The target is a GNAT family acetyltransferase from Actinomycetes that resembles N-acetylglutamate synthase. Its binding site spans helices, strands and loops, mixing acidic side chains with nonpolar patches. The binder is a nanobody.

Target sequence: MGERLVLRRAAGTDVPAIQALVRAAYAPYVERIGREPAPMHADYPSAVLAGNAIVAQHEARIVGVLVCEPINGSLHIENVAVHPDAQGLGVGSALLAHAETLAVSLRLPEIRLYTNARMTENLAYYPRRGFTEVDRRVEDGFDRVFFVRRVEGPQ

Starting nanobody: QVQLQESGGGLVQPGGSLRLSCAASGFTFSDNIMSWVRQAPGEGREWVSSISRSGDTTYYADSVKGRFTIARDNVKNTLYLLMDSLKSDDTAVYYCARARFNFHRGSWGQGTQVTVSS

Here is the predicted structure of the unmutated complex.
Amino acid sequence: MGERLVLRRAAGTDVPAIQALVRAAYAPYVERIGREPAPMHADYPSAVLAGNAIVAQHEARIVGVLVCEPINGSLHIENVAVHPDAQGLGVGSALLAHAETLAVSLRLPEIRLYTNARMTENLAYYPRRGFTEVDRRVEDGFDRVFFVRRVEGPQ
Amino acid sequence: QVQLQESGGGLVQPGGSLRLSCAASGFTFSDNIMSWVRQAPGEGREWVSSISRSGDTTYYADSVKGRFTIARDNVKNTLYLLMDSLKSDDTAVYYCARARFNFHRGSWGQGTQVTVSS
Repeated sequence: MGERLVLRRAAGTDVPAIQALVRAAYAPYVERIGREPAPMHADYPSAVLAGNAIVAQHEARIVGVLVCEPINGSLHIENVAVHPDAQGLGVGSALLAHAETLAVSLRLPEIRLYTNARMTENLAYYPRRGFTEVDRRVEDGFDRVFFVRRVEGPQ
Repeated sequence: QVQLQESGGGLVQPGGSLRLSCAASGFTFSDNIMSWVRQAPGEGREWVSSISRSGDTTYYADSVKGRFTIARDNVKNTLYLLMDSLKSDDTAVYYCARARFNFHRGSWGQGTQVTVSS
């Protein structure tokens, strides 16, 4: 068994590493989408200050980030990003499992997210993780696909 | 109603200074992390700076670090951005906001125009 993947709440000192990770993870999609995806410009310092950011750490490096907020009775995944160099380590699965644990602890019955329609890998990925597509629409010039997953456990 | 009103913008030469203010009402200001965000002509909105509820912790985008200072007055419910050593790249409409990871979920004021031109 290799070194453990460690999930923890982000600290302010993690912000530069989170921003670099997000830039690396979304860079391949810029040409496909025609502009930088919204997560590349989002407010990571404020997510950290609010306690809404979780990092995945492997061999002392940040290789993933999850940003979640409770909104209107659901847990919204605002971003989940995995460093391209950390493929095959189960980082995405671990971050999604953490989101489910958080939703249970907050007594929220669903997890919600959206992704850009041109991120076709995500359109296949989320259904395999138990998410159901519930809507598609254009928001702020982005063509978005919306997903929901019900949360099992104590209510 | 949440209301955010930015002021203090204007035309300034490179190397100049401006002080932006944001009057806040309709929510408990001291319970909120606050941010400045800017939008240049033809660009998306770009995060500039954030400040903790108490004002003790601040963060800045690399493009403004060392030149801009965010501050807040929790008695007057006012957020500030002190801008020094202004460059042409700082030309934008500046908005204050309750800090939101996703900017599209927040309420916006009209903003205040900052123009840096020789």

Every structure and binding outcome here is computed rather than measured. Numbering runs sequentially along each chain, not by an antibody scheme. Each design makes swaps in the parent sequence, the best binder so far. Swapped residues always belong to the binder, and the residues they contact belong to the target.

## Design 1

Q: Suppose we swap isoleucine 51 to leucine and phenylalanine 103 to methionine. Ile51 in CDR2 grazes target Leu49, and Phe103 in CDR3 rests against Asp43. What happens to binding?

A: Predicted binding stays about level, and the parent sequence stands. Leu51 has no lasting contact, and Met103 only brushes His41 and Ala42. Neither original side chain seems essential in this pose.

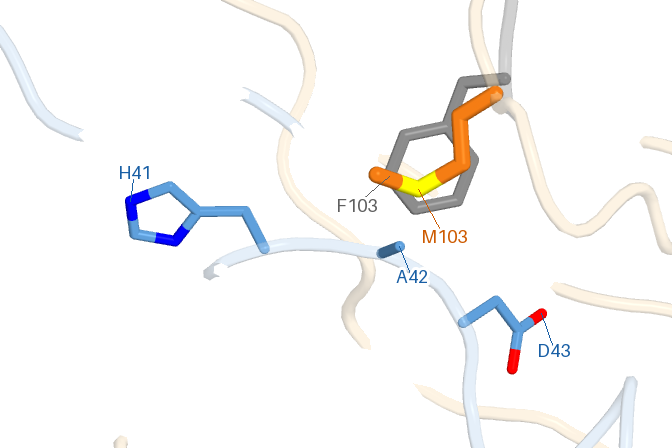
Phenylalanine 103 to methionine near target His41, Ala42 and Asp43, with the old side chain gray, the new one orange and target residues blue. The close-ups each come from a single predicted structure, whose polar contacts are dashed; the text follows the consensus of the predictions, so the two can differ.

## Design 2

Q: Ser50 in CDR2 hydrogen-bonds to target Asp43 and Ser46, while Arg105 in CDR3 forms a salt bridge with Glu78. Does swapping serine 50 to glycine and arginine 105 to glutamate raise binding?

A: It doesn't; it lowers predicted binding, and no reliable pose emerges. Losing the hydroxyl could be responsible, as could placing a negative charge beside Glu78.

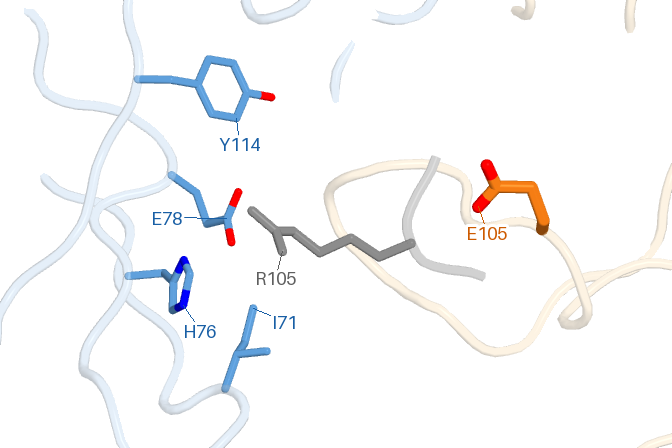
Arginine 105 to glutamate, laid onto the parent's pose, with target Ile71, His76, Glu78 and Tyr114.

## Design 3

Q: In CDR3, Arg100 brushes target Asp43, and Phe101 lies against a patch including Ala42, Tyr44, Val67 and Glu78. Does swapping arginine 100 to lysine and phenylalanine 101 to histidine favour or disfavour binding?

A: It favours predicted binding, and both swaps enter the parent sequence. Each new residue merely grazes Glu69, but the pose shifts. Binder Phe103 takes over much of the vacated patch, while framework Glu46 and Trp47 engage target His41, the latter backbone to backbone. The gain may come from this rearrangement.

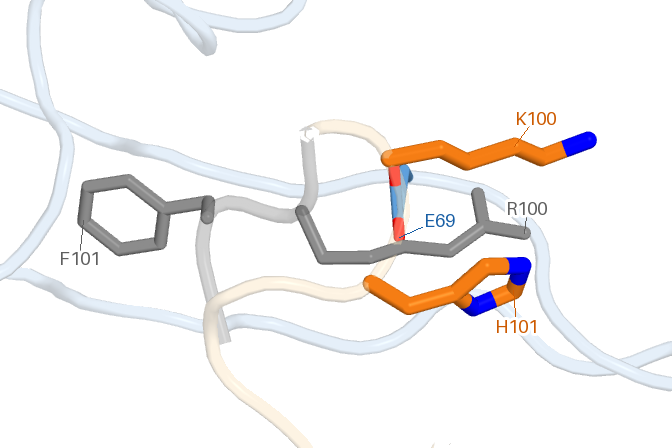
Phenylalanine 101 to histidine and arginine 100 to lysine near target Glu69, with the old binder laid onto the new pose.

## Design 4

Q: Phe103 now covers target Ala42, Asp43, Tyr44, Val67 and Glu78. His104 touches Ile71 and Tyr114 and hydrogen-bonds to Glu78. What does swapping phenylalanine 103 to glycine and histidine 104 to asparagine mean for target engagement?

A: Weaker engagement is predicted, and the binder's placement becomes uncertain. Removing both rings probably strips away packing that this pose relies on.

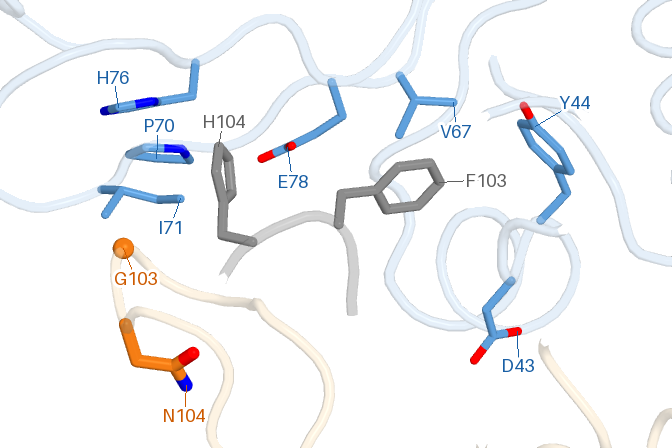
Phenylalanine 103 to glycine and histidine 104 to asparagine, laid onto the parent's pose, with target Tyr44, Val67, Ile71 and Glu78.

## Design 5

Q: Ile33 in CDR1 touches target Ser46, Leu49 and Ala50. Ser50 hydrogen-bonds to Asp43 and Ser46, and Asn102 in CDR3 to Asp43. Is swapping isoleucine 33 to tryptophan, serine 50 to asparagine and asparagine 102 to arginine likely to make the binder stickier?

A: No, it is predicted to be far less sticky, with no dependable pose. Every replacement is larger, so crowding near Asp43 and Ser46 is plausible.

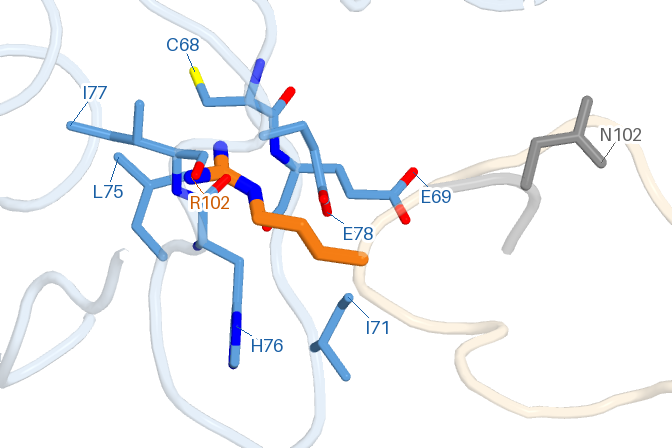
Asparagine 102 to arginine, laid onto the parent's pose, with target Glu69, Ile71, His76 and Glu78.

## Design 6

Q: Thr57 in CDR2 has no stable partner, while His104 contacts target Ile71, Glu78 and Tyr114. True or false: swapping threonine 57 to serine and histidine 104 to tyrosine would outperform the parent sequence.

A: True, it is predicted to bind better, and it becomes the parent sequence. Ser57 stays unengaged, and Tyr104 leans on Asp140. The pose shifts again: binder His101 gains packing with target Ala42 and hydrogen bonds to the Asp43 backbone, while binder Ser35 loses its bonds to Asp43 and Ser46. The reseated CDR3 may outweigh that loss.

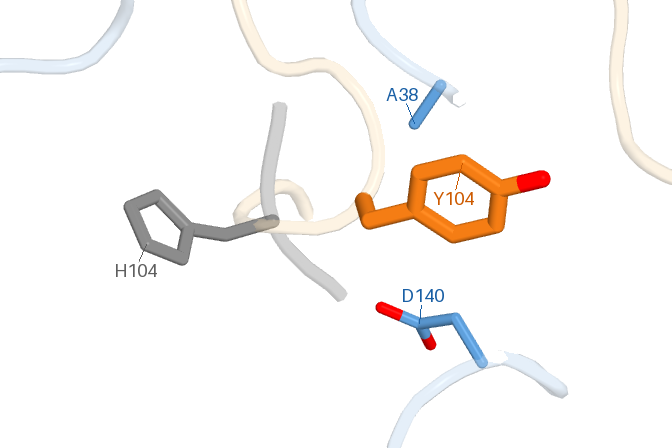
Histidine 104 to tyrosine near target Ala38 and Asp140, with the old binder laid onto the new pose.

## Design 7

Q: Phe103 now sits against target His41 and Ala42, and Tyr104 against Asp140. If we swap phenylalanine 103 to leucine and tyrosine 104 to asparagine, what happens to binding?

A: Predicted binding increases, and both swaps carry forward. Leu103 only skims His41, Ala42 and Asp43. Asn104 hydrogen-bonds to Tyr114, and binder Arg105 gains a hydrogen bond to His76. These polar contacts may help, though neither swap can be credited alone.

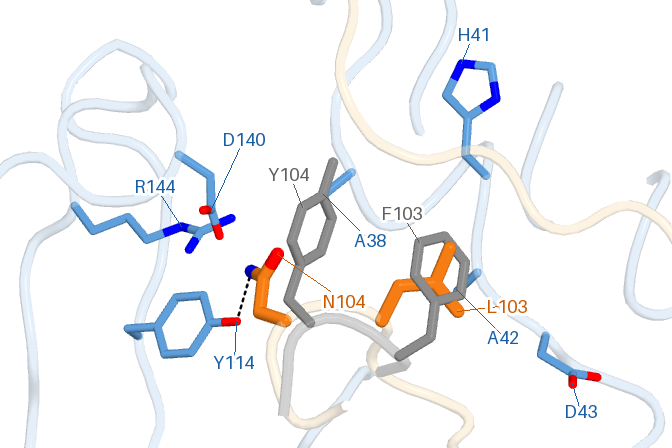
Tyrosine 104 to asparagine and phenylalanine 103 to leucine, with target His41, Ala42, Tyr114 and Asp140.

## Design 8

Q: Ile33 contacts target Ser46, Leu49 and Ala50, Lys100 grazes Asp43 and Ser46, and Asn104 bonds to Tyr114. Does swapping isoleucine 33 to glycine, lysine 100 to arginine and asparagine 104 to tyrosine raise binding?

A: It does in the prediction, giving a new parent sequence. Gly33 has no steady partner, but Arg100 forms a salt bridge with Glu69, and Tyr104 nestles against Ala38, Asp140 and Phe142. Binder Ser35 also regains its bond to Asp43. Together these gains probably outweigh the lost isoleucine packing.

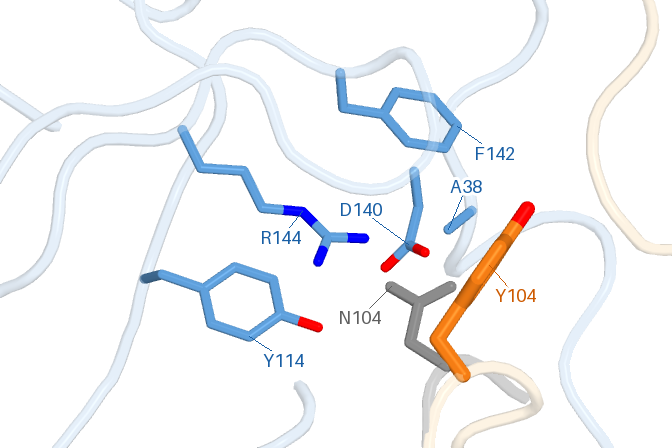
Asparagine 104 to tyrosine, with target Ala38, Tyr114, Asp140 and Phe142.

## Design 9

Q: Ser57 makes no lasting contact, while Tyr104 touches target Ala38, Asp140 and Phe142. Does swapping serine 57 to threonine and tyrosine 104 to asparagine favour or disfavour binding?

A: It strongly disfavours predicted binding. Thr57 is also unengaged, and Asn104 trades the ring's packing for a hydrogen bond to Tyr114. Design 7 improves with the same asparagine swap, but there the outgoing tyrosine packs only against Asp140. The ring may matter more once it is fully seated, though an effect of Thr57 cannot be excluded.

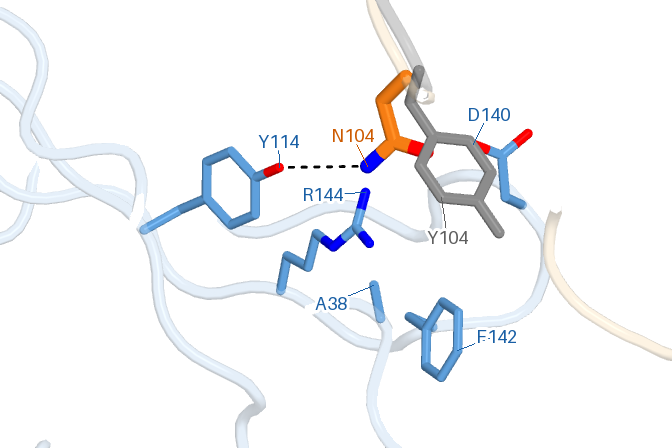
Tyrosine 104 to asparagine, with target Ala38, Tyr114, Asp140 and Phe142.

## Design 10

Q: Ser35 in CDR1 bonds to target Asp43, Tyr59 in CDR2 covers Pro45 and Leu49, and Arg100 pairs with Glu69. How does engagement respond to swapping serine 35 to leucine, tyrosine 59 to phenylalanine and arginine 100 to lysine?

A: Much weaker engagement is expected, with no trustworthy pose. Leucine puts nonpolar bulk beside the Asp43 carboxylate, making it a plausible culprit, but the other swaps may contribute.

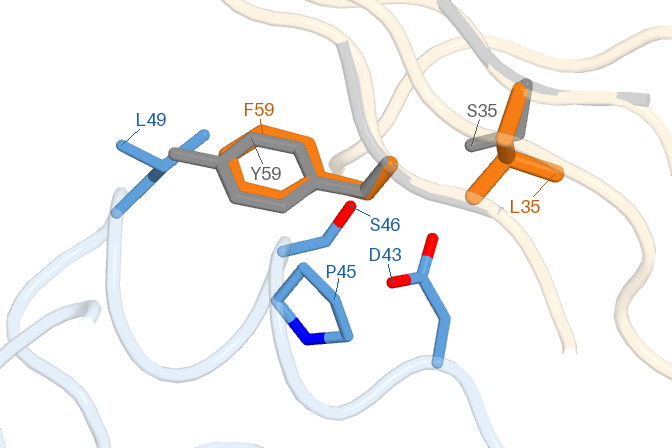
Tyrosine 59 to phenylalanine and serine 35 to leucine, laid onto the parent's pose, with target Asp43, Pro45, Ser46 and Leu49.

## Design 11

Q: His101 bonds to the target's Asp43 backbone amid Ala42, Tyr44, Ala47 and Val67. Asn102 bonds to Glu78 and Tyr114, and Leu103 touches Ala42. Is swapping histidine 101 to methionine, asparagine 102 to proline and leucine 103 to threonine likely to make the binder stickier?

A: No, it is modelled as far less sticky. In a shifted pose, Pro102 takes the histidine's place, Met101 lies against residues including Val67 and Glu69, and Thr103 bonds to Glu78. Binder Tyr104 loses its packing with Ala38, Asp140 and Phe142, which the new contacts apparently cannot repay.

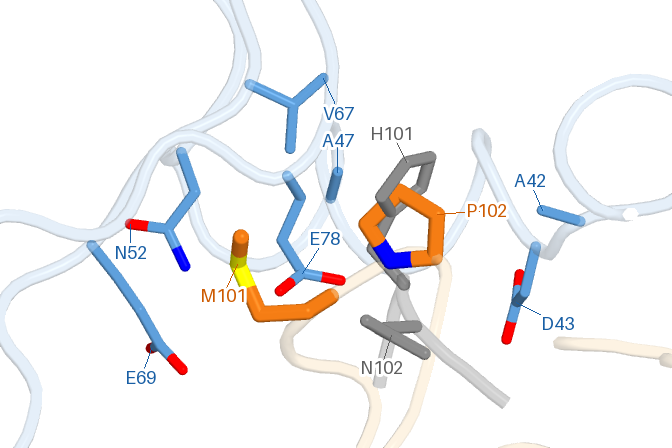
Histidine 101 to methionine and asparagine 102 to proline, with target Ala42, Asp43, Val67, Glu69 and Glu78.

## Design 12

Q: Leu103 touches target Ala42, and Tyr104 meets Ala38, Asp140 and Phe142. True or false: swapping leucine 103 to valine and tyrosine 104 to serine would outperform the parent sequence.

A: False, it is predicted to underperform. Val103 just brushes His41 and Asp43, and Ser104 hydrogen-bonds to Asp140. In this parent sequence, a hydrogen bond again seems a poor exchange for the ring's packing.

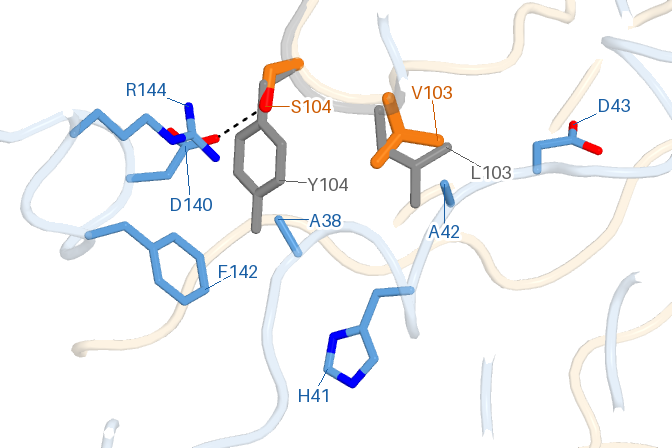
Tyrosine 104 to serine and leucine 103 to valine, with target Ala38, Ala42, Asp140 and Phe142.

## Design 13

Q: Suppose we swap serine 35 to glutamine and leucine 103 to tyrosine. The serine bonds to target Asp43, and the leucine rests on Ala42. What happens to binding?

A: Predicted binding decreases sharply, and no convincing pose forms. Glutamine can hydrogen-bond yet fares as poorly as leucine at 35, which hints at limited room. The larger Tyr103 may also interfere.

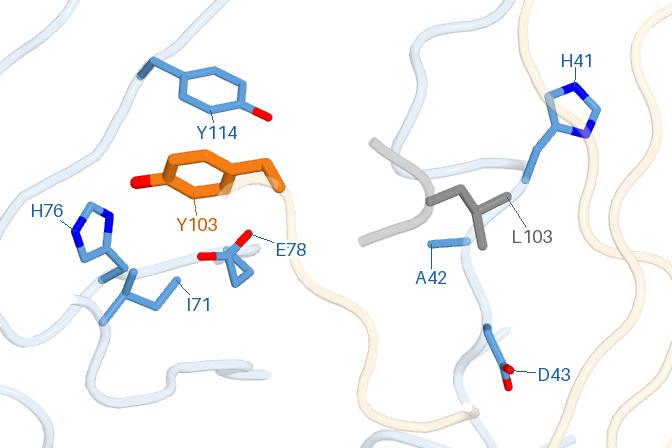
Leucine 103 to tyrosine, laid onto the parent's pose, with target His41, Ala42, Asp43 and Glu78.

## Design 14

Q: Ser50 bonds to target Asp43 and Ser46, Tyr59 covers Pro45 and Leu49, and Asn102 bonds to Glu78 and Tyr114. Does swapping serine 50 to phenylalanine, tyrosine 59 to phenylalanine and asparagine 102 to glutamine raise binding?

A: It doesn't; computed binding falls steeply, leaving the pose unresolved. A ring at 50 cannot replace serine's hydrogen bonds and probably crowds the target, while the longer glutamine may overshoot its partners.

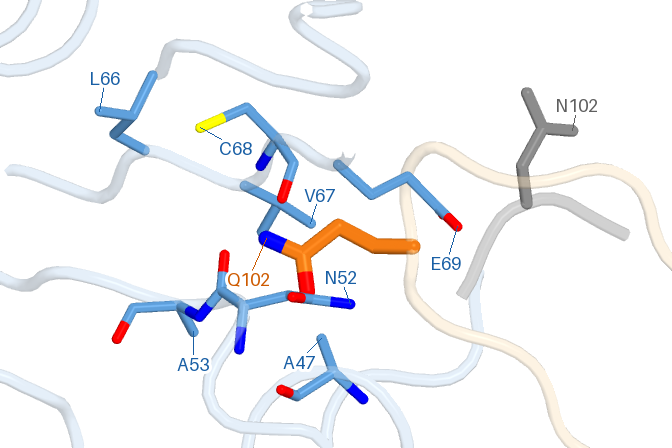
Asparagine 102 to glutamine, laid onto the parent's pose, with target Ala47, Asn52, Val67 and Glu69.

## Design 15

Q: Tyr59 lies against target Pro45 and Leu49, while Arg105 touches Ile71 and pairs with Glu78. Does swapping tyrosine 59 to methionine and arginine 105 to leucine favour or disfavour binding?

A: It heavily disfavours predicted binding, and the binder cannot be placed reliably. A flat packing surface and a salt bridge disappear together, so either loss could explain the result.

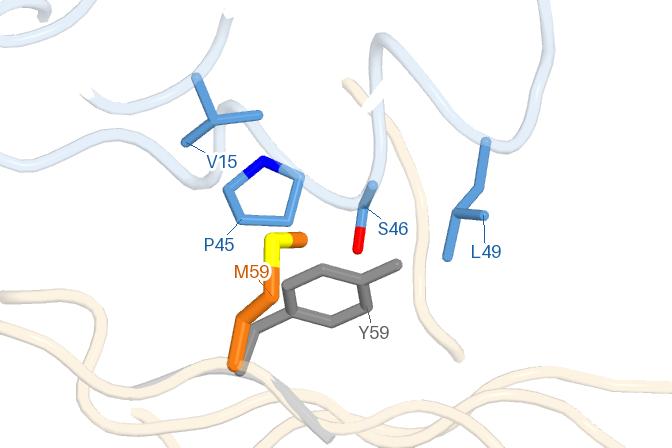
Tyrosine 59 to methionine, laid onto the parent's pose, with target Val15, Pro45, Ser46 and Leu49.

## Design 16

Q: Ser50 bonds to target Asp43 and Ser46, Asn102 bonds to Glu78 and Tyr114, and Arg105 pairs with Glu78. What follows for engagement if we swap serine 50 to arginine, asparagine 102 to arginine and arginine 105 to serine?

A: Far weaker engagement is predicted, with no settled pose. Extra positive charge might seem to suit an acidic site, but it probably cannot make up for crowding and the loss of well-placed partners.

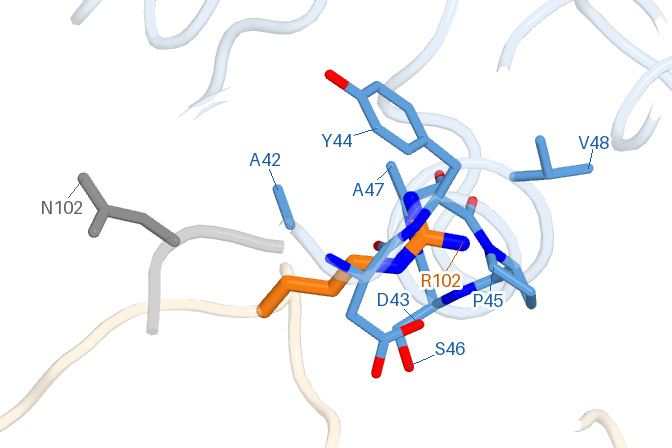
Asparagine 102 to arginine, laid onto the parent's pose, with target Ala42, Asp43, Tyr44 and Ala47.

## What the target wants

Design 8 is the best overall, with a confidently modelled interface and far better predicted binding than the start. It differs from the start by carrying Gly33, Ser57, His101, Leu103 and Tyr104.

Final sequence: QVQLQESGGGLVQPGGSLRLSCAASGFTFSDNGMSWVRQAPGEGREWVSSISRSGDSTYYADSVKGRFTIARDNVKNTLYLLMDSLKSDDTAVYYCARARHNLYRGSWGQGTQVTVSS

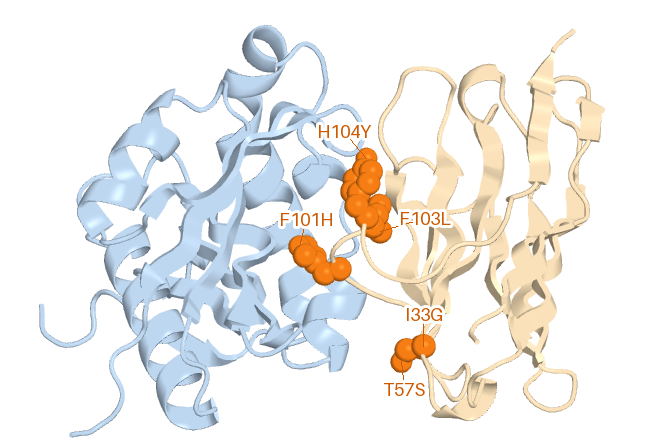
The final complex, with the target pale blue, the binder pale orange and side chains that differ from the start as orange spheres.

Because the swaps come in groups, each position's preference is an inference. The predictions favour small hydroxyl side chains at binder positions 35 and 50, hydrogen-bonding to target Asp43. Nearby, framework Glu46 and Trp47 hold target His41, and binder Tyr59 covers Pro45 and Leu49.

In CDR3, they favour arginines at 100 and 105 facing target Glu69 and Glu78, histidine at 101 against the Asp43 backbone, and asparagine at 102 bridging Glu78 and Tyr114. In the final pose, leucine suits 103, and tyrosine at 104 supplies a broad ring for target Ala38, Asp140 and Phe142.

The predictions argue against adding bulk at binder positions 35, 50 or 102, replacing Tyr59, removing the positive charge at 105, or trading a well-seated Tyr104 for a small polar residue.